# Designing a minibinder against a PrcB-like protein

The target is the protease stability complex PrcB-like protein from Flavobacteriia.

Target sequence: MKMFALLLTVLLQGCSSDGNQESRVIDAVLIGKGNLYGNGDENIPRQNVVIYSPADWSLLMQKMDTRNPVSNSFSETNIDFNAFQIIAVFDEIKGNGGHTIDITQVAENEATIVVTLQNLNTGGGTSVKTQPFHIVKIPKSKKPVLFR

Starting binder: QAQVFVPSADGRFYAYVDLDDDDEDDIVEFLRSAAAAGDERTFRSVVDEIRSRGLSATFRRFSQ

Structure prediction before any mutation:
Amino acid sequence: MKMFALLLTVLLQGCSSDGNQESRVIDAVLIGKGNLYGNGDENIPRQNVVIYSPADWSLLMQKMDTRNPVSNSFSETNIDFNAFQIIAVFDEIKGNGGHTIDITQVAENEATIVVTLQNLNTGGGTSVKTQPFHIVKIPKSKKPVLFR
Amino acid sequence: QAQVFVPSADGRFYAYVDLDDDDEDDIVEFLRSAAAAGDERTFRSVVDEIRSRGLSATFRRFSQ
Repeated sequence: MKMFALLLTVLLQGCSSDGNQESRVIDAVLIGKGNLYGNGDENIPRQNVVIYSPADWSLLMQKMDTRNPVSNSFSETNIDFNAFQIIAVFDEIKGNGGHTIDITQVAENEATIVVTLQNLNTGGGTSVKTQPFHIVKIPKSKKPVLFR
Repeated sequence: QAQVFVPSADGRFYAYVDLDDDDEDDIVEFLRSAAAAGDERTFRSVVDEIRSRGLSATFRRFSQ
């Protein structure tokens, strides 16, 4: 029996007391939302990330600004990472415009922050390569962040 | 495809894991329990175990 499986068994036994797991919506502040138009030169894969530090934030903005000054459109760029963390989501490059990736809810329960993602718009624009993104900030937390 | 980011309780490091559709809640709880222990060696050991099962898992220290 693998050690990983044994730990899962113990956790399941300890979670038999299913109380109300209260979940509340976190007020996520929009930093920037749109599409990258650099034809992949930004070298950003499809990814969901949480940014906890100024250095990682600066690196992300530098990548996003590879061909176009995208960070100039952000509501703010100087983030206090003692008080906040950033959630940034990137879809894969699309063959046309009109695509979005959307953070539709950020909620927390006693154990976890849950970020709900959708593609609210799925094409129908001009034939240009675009890469959808959505970036928000939330209050800093030690809880895990689960993207679904 | 789901993904989870887990910071350590002391704020010095974190892990992230790309999750399959299966065992999502169990892996999240396993990582959360290991991070709460606060011991880096234990946390890295858990990340290594997840990777040995074929999942993409990464350990990182916070950037300065």

All structures and binding outcomes here are computed predictions, with none measured in an experiment.

## 1. F30S + R60F

What happens if the binder trades a helix phenylalanine for serine and a third-strand arginine for phenylalanine?

Result: The pair is predicted to be very harmful. In the parent, here the starting binder, F30 has no stable target contact and R60 only grazes target D56. The mutant cannot be placed reliably, which such sparse contacts do not explain.

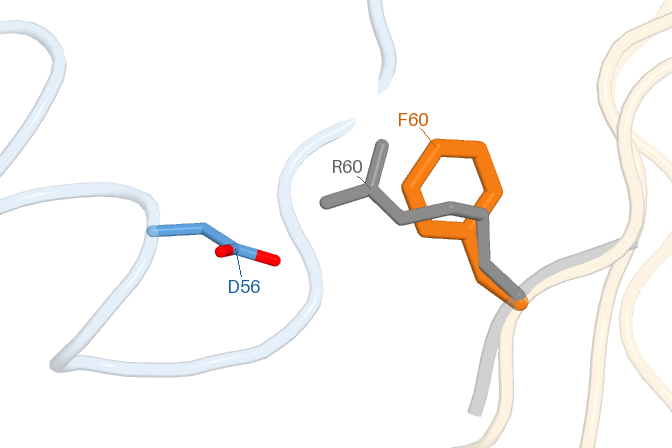
R60F overlaid on the parent's pose near target D56, with the old side chain gray, the new one orange and target residues blue. In every panel, a dashed line is a polar contact in that particular model; the text follows the consensus of the predictions, so the two can differ.

## 2. V4L + F30L

How does leucine fare at both binder positions 4 and 30?

Result: It is predicted to be helpful, and this mutant becomes the parent. First-strand L4 rests against target L146, as valine did, while helix position 30 still has no lasting contact. Binder Y14 leaves target Y52. The longer leucine may fit L146 better, though neither edit is tested alone.

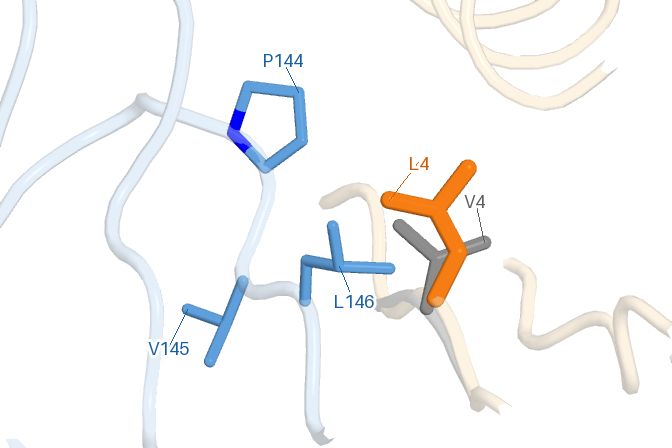
V4L beside target P144, V145 and L146.

## 3. F5H + V6Q

What if the binder's first strand becomes more polar?

Result: The change is predicted to be harmful. Both positions keep their contacts. H5 adds packing with target F147, and H5 and Q6 hydrogen-bond to the target backbone at N48 and K142, respectively. Perhaps these bonds fail to repay the cost of stripping water from polar groups.

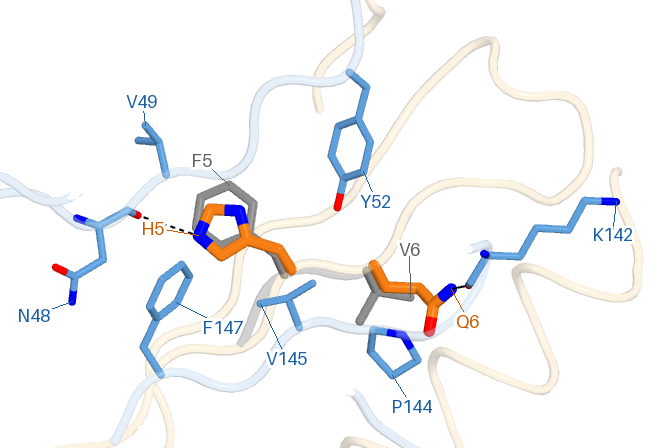
F5H + V6Q near target N48, V49, K142, P144 and F147.

## 4. P7L + R32A

What comes of replacing a strand proline with leucine and trimming a helix arginine?

Result: Together they are predicted to be harmful. L7 keeps target Y52 but loses K142, and A32 hardly reaches target P144. Binder S63 also loses its hydrogen bond to target D56. Gains elsewhere, including a salt bridge from binder R60 to that aspartate, apparently do not compensate.

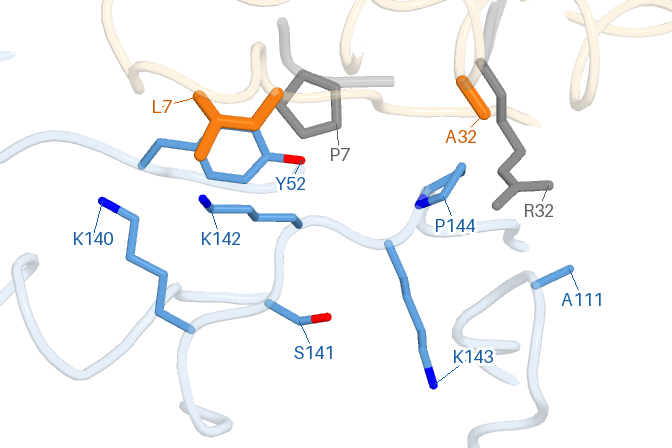
P7L + R32A near target Y52, K142 and P144.

## 5. R32Y + S63A

How about tyrosine in the helix and alanine near the binder's end?

Result: This mutant is predicted to be harmful. Y32 lies against target P144, as arginine did. A63 lacks the hydroxyl that bonded to target D56 and only brushes that region, a plausible source of the decline.

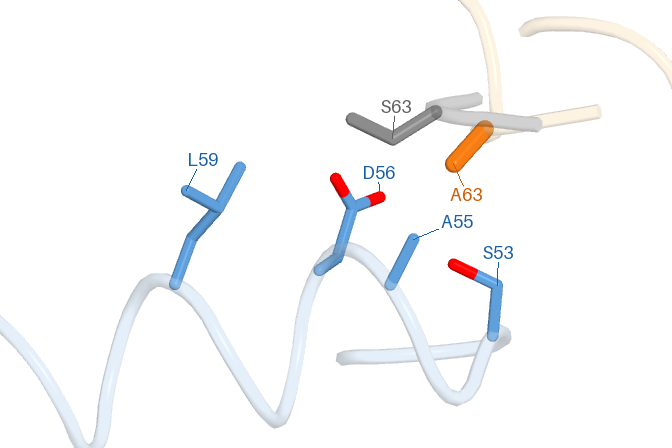
S63A beside target S53, A55, D56 and L59.

## 6. L4Y + F5W

What do larger aromatic side chains do on the first strand?

Result: They are predicted to be harmless but bring no gain, so the parent stays. Y4 still meets target L146, while W5 adds target F147 packing and a hydrogen bond to the N48 backbone. Binder A9 and S63 lose hydrogen bonds to the target, possibly cancelling those additions.

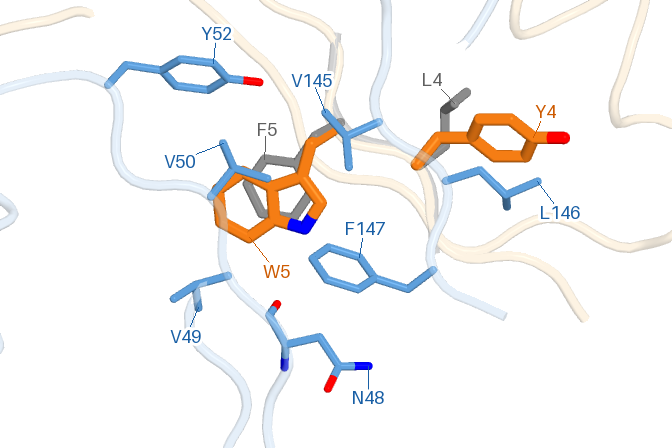
L4Y + F5W near target N48, V50, L146 and F147, with the parent overlaid on the mutant's pose.

## 7. F5I + F62Y

Does it matter if two binder phenylalanines become isoleucine and tyrosine?

Result: The swap is predicted to be harmless, about level with the parent, which is retained. I5 keeps target V49 and V50 and adds F147, while loop residue Y62 stays against target Y52. Position 5 therefore seems not to require a ring.

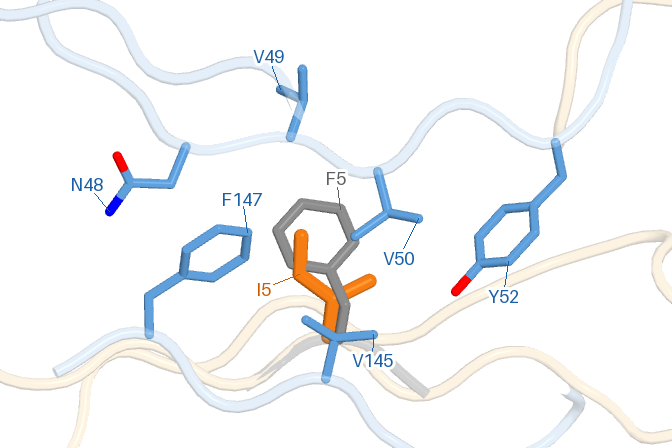
F5I among target V49, V50, V145 and F147.

## 8. P7N + F62Y

What if that same tyrosine comes with asparagine at binder position 7?

Result: This combination is predicted to be harmful. N7 keeps target Y52 but loses K142, while Y62 touches target Y52 and D56. Since F62Y is tolerated in mutant 7, suspicion falls on losing proline's packing or rigidity.

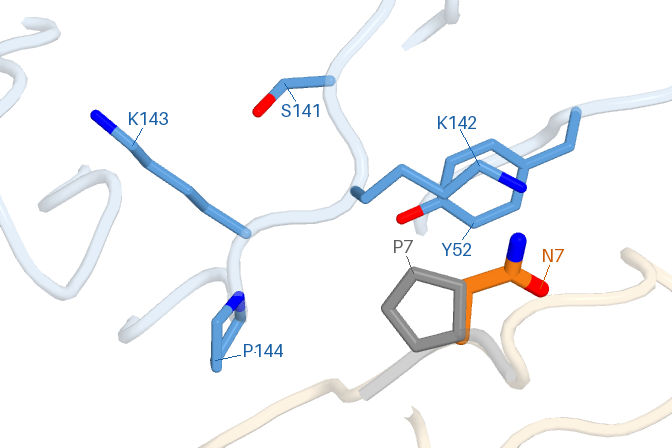
P7N near target Y52, K142 and P144.

## 9. Q3P + L4F + F62Y

How does Y62 fare alongside proline and phenylalanine in the first strand?

Result: The trio is predicted to be severely harmful, leaving no dependable binding arrangement. The parent's Q3 hydrogen-bonds to target N48 and pairs backbone to backbone with F147, next to where binder L4 meets target L146. Proline lacks an amide hydrogen and may disrupt this pairing, although its effect is not isolated.

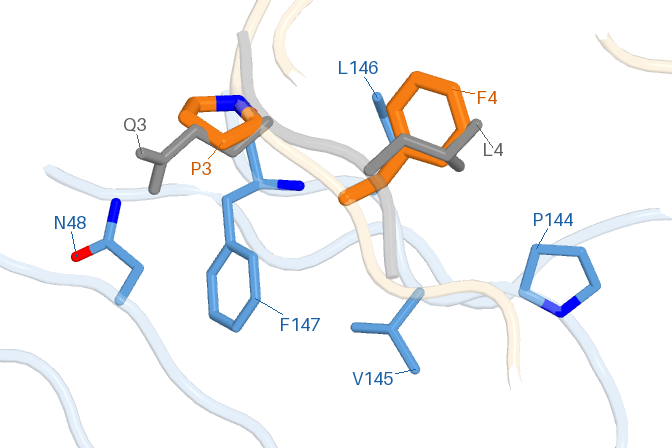
Q3P + L4F overlaid on the parent's pose near target N48, L146 and F147.

## 10. D21E + E24V

What follows when one acidic helix residue lengthens and another turns hydrophobic?

Result: The edits are predicted to be helpful, and both enter the parent. E21 forms a salt bridge with target R148, where aspartate had no consistent partner. V24 settles against target L146, which glutamate only skimmed, plausibly a better match for a nonpolar surface. Binder V28 gains target T112, while binder F5 loses target V49.

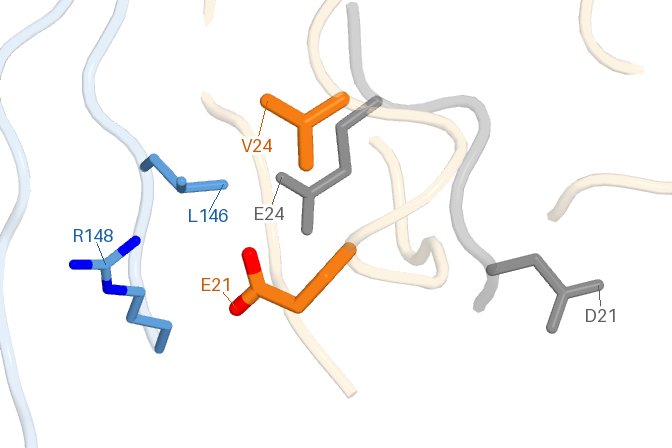
D21E + E24V beside target L146 and R148.

## 11. P7R + S63R

What do arginines bring at binder positions 7 and 63?

Result: They are predicted to be harmful. R7 keeps target Y52, loses K142 and approaches the similarly charged K140. R63 packs against target L59 but gives up serine's hydrogen bonds to D56. Repulsion, lost bonds or both could be responsible.

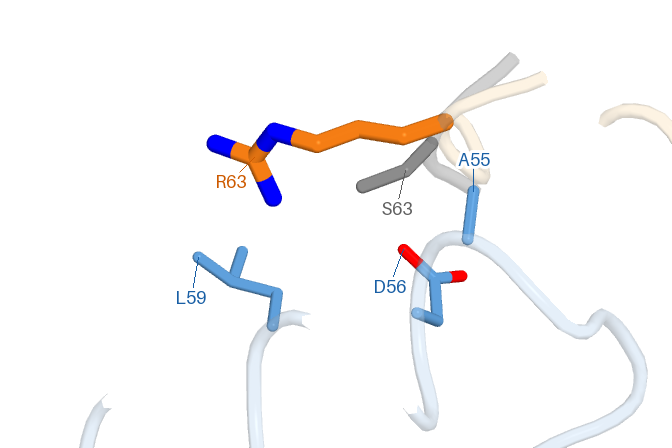
S63R near target A55, D56 and L59.

## 12. F5Y + V28I

What is the effect of an extra hydroxyl on the strand and an extra carbon on the helix?

Result: The effect is predicted to be harmful. Y5 bonds to the target's N48 backbone and trades Y52 packing for V49 and F147. I28 almost loses target T112, and binder S63 loses its backbone bond to target D56. Poorer helix packing may contribute.

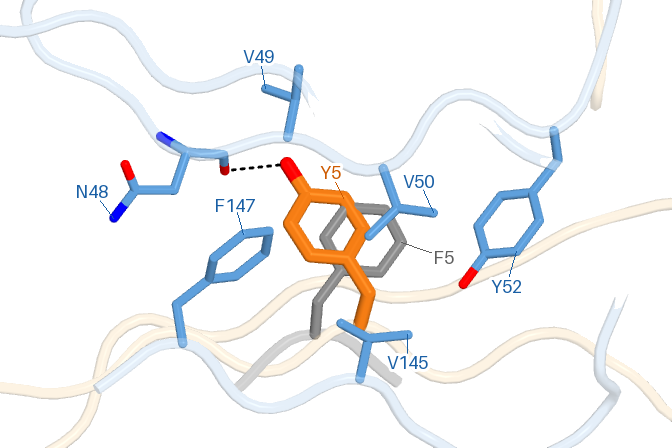
F5Y among target N48, V49, V50, Y52 and F147.

## 13. F5R + P7R + V28L

What if two strand arginines accompany leucine in the helix?

Result: The set is predicted to be helpful and is carried forward. R5 gives up target V50 and Y52, bonds to the N48 backbone and stays paired with V145. R7 keeps only target Y52. L28 spans target T112 and P144, extending valine's hydrophobic contact, and binder A2 gains target R148. P7R also occurs in harmful mutant 11, so it may simply be a passenger here.

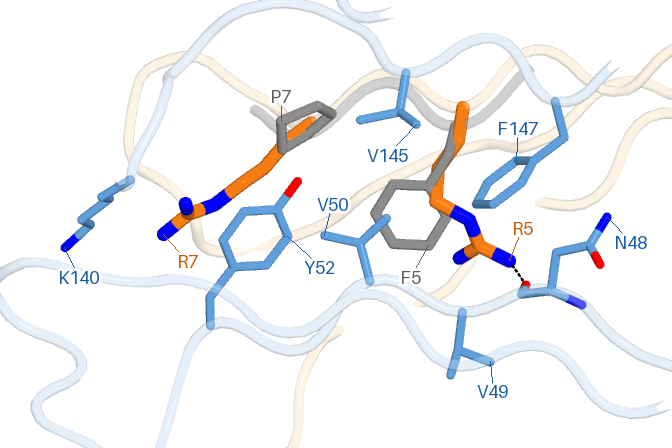
F5R + P7R near target N48, Y52, K140 and V145.

## 14. L4M + L28E

How does the binder respond when two leucines become methionine and glutamate?

Result: This is predicted to be highly harmful, and no trustworthy complex emerges. In the parent, L4 covers target L146 and L28 covers target T112 and P144. Putting a charge against the latter, largely nonpolar patch seems a likelier cause than the conservative methionine.

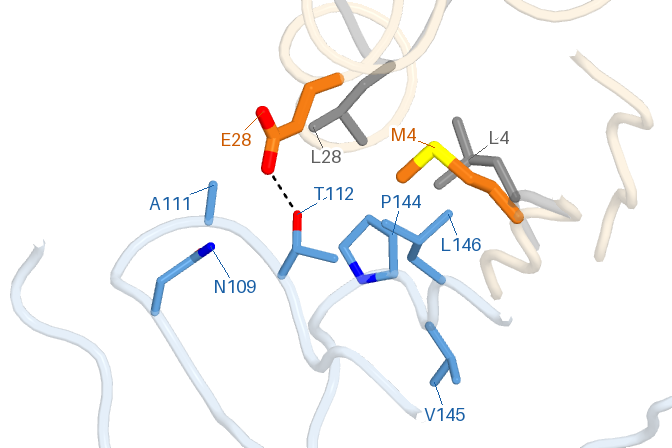
L4M + L28E near target T112, P144 and L146.

## 15. Q3I + F62W

What about isoleucine in the first strand and tryptophan in the terminal loop?

Result: The pair is predicted to be strongly harmful, leaving the binder's placement uncertain. The parent's Q3 pairs with the backbone of target F147, and its F62 leans on target Y52. Branching or bulk might disturb these sites, but the contacts cannot say which.

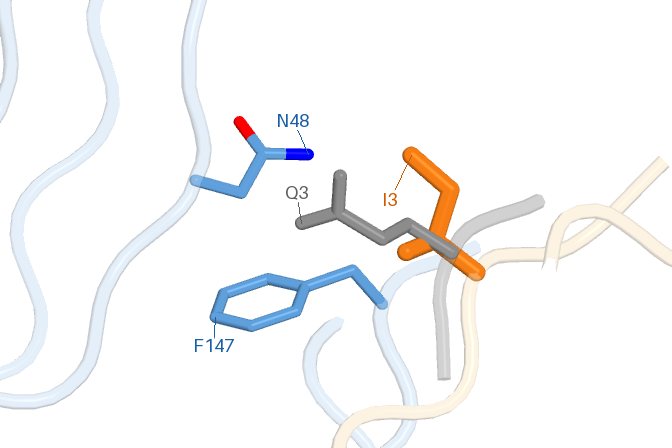
Q3I beside target N48 and F147.

## 16. A2M + R32M

What do methionines do at binder positions 2 and 32?

Result: They are predicted to be helpful and join the parent. On the strand, M2 keeps alanine's contact with target R148 and adds L146. On the helix, M32 rests on target P144, whereas arginine only grazed A111. Flexible nonpolar chains plausibly cover more of this hydrophobic surface.

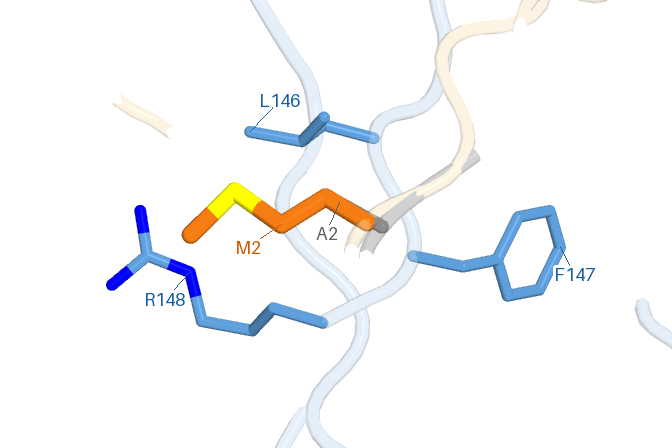
A2M beside target L146, F147 and R148.

## 17. L4A + R5S

What happens when two central strand residues shrink?

Result: Shrinking them is predicted to be very harmful. A4 still touches target L146, while S5 exchanges target N48 and F147 for V50 packing and a Y52 hydrogen bond. The binder shifts, its V24 and L28 lose their packing, and its R7 nears target K140. The larger side chains may help hold the binder's orientation.

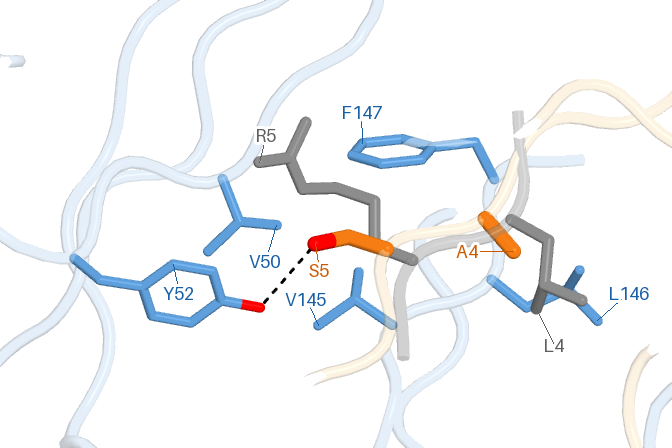
L4A + R5S near target V50, Y52 and L146, with the parent overlaid on the mutant's pose.

## 18. L4V + R5Y

What if binder position 4 returns to valine while position 5 takes tyrosine?

Result: The mutant is predicted to be severely harmful. V4 retains target L146, and Y5 keeps arginine's hydrogen bonds while adding packing on target N48, V49 and V50. Yet binder L28 loses target T112 and binder R7 approaches target K140, suggesting that local gains carry costs elsewhere.

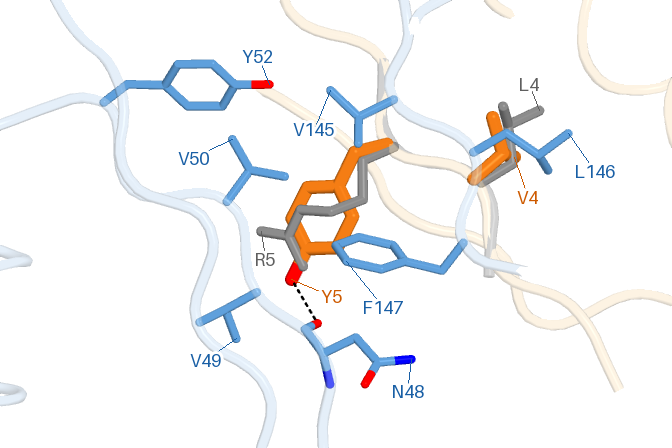
L4V + R5Y near target N48, V49, V50 and L146, with the parent overlaid on the mutant's pose.

## The resulting design

Mutant 16 is the best overall and is predicted to be far better than the start. It carries A2M + V4L + F5R + P7R + D21E + E24V + V28L + F30L + R32M.

Final binder: QMQLRVRSADGRFYAYVDLDEDDVDDILELLMSAAAAGDERTFRSVVDEIRSRGLSATFRRFSQ

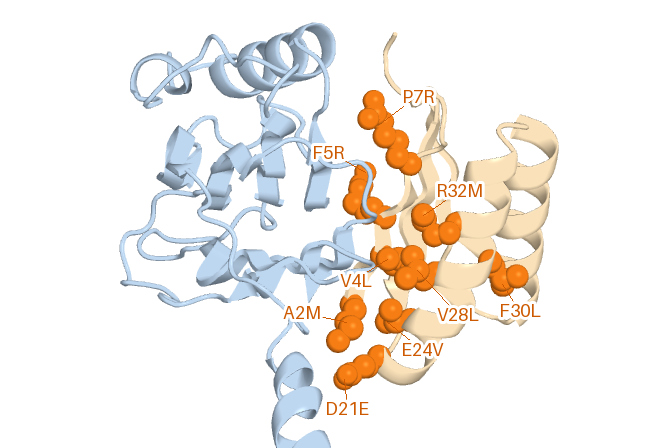
The final complex, with the target pale blue, the binder pale orange and side chains that differ from the start as orange spheres.

## What does this target want?

The predictions favor a binder strand whose positions 3 and 5 pair with the backbone of target F147 and V145. Nonpolar side chains surround that pairing: binder M2, L4 and V24 meet target L146, and binder V6, L28 and M32 meet target P144, with L28 also reaching target T112.

At binder position 5, the favored design has arginine bonded to the target's N48 backbone, although large hydrophobic residues are tolerated in some combinations and that bond alone guarantees nothing. Binder R7 and F62 pack against target Y52, and the small hydroxyl side chain of S63 suits target D56.

The predictions disfavor mutants that replace binder Q3 with proline or isoleucine, shrink positions 4 and 5, put glutamate at 28 or remove S63. Because these edits all come in combinations, each single-position preference remains an inference.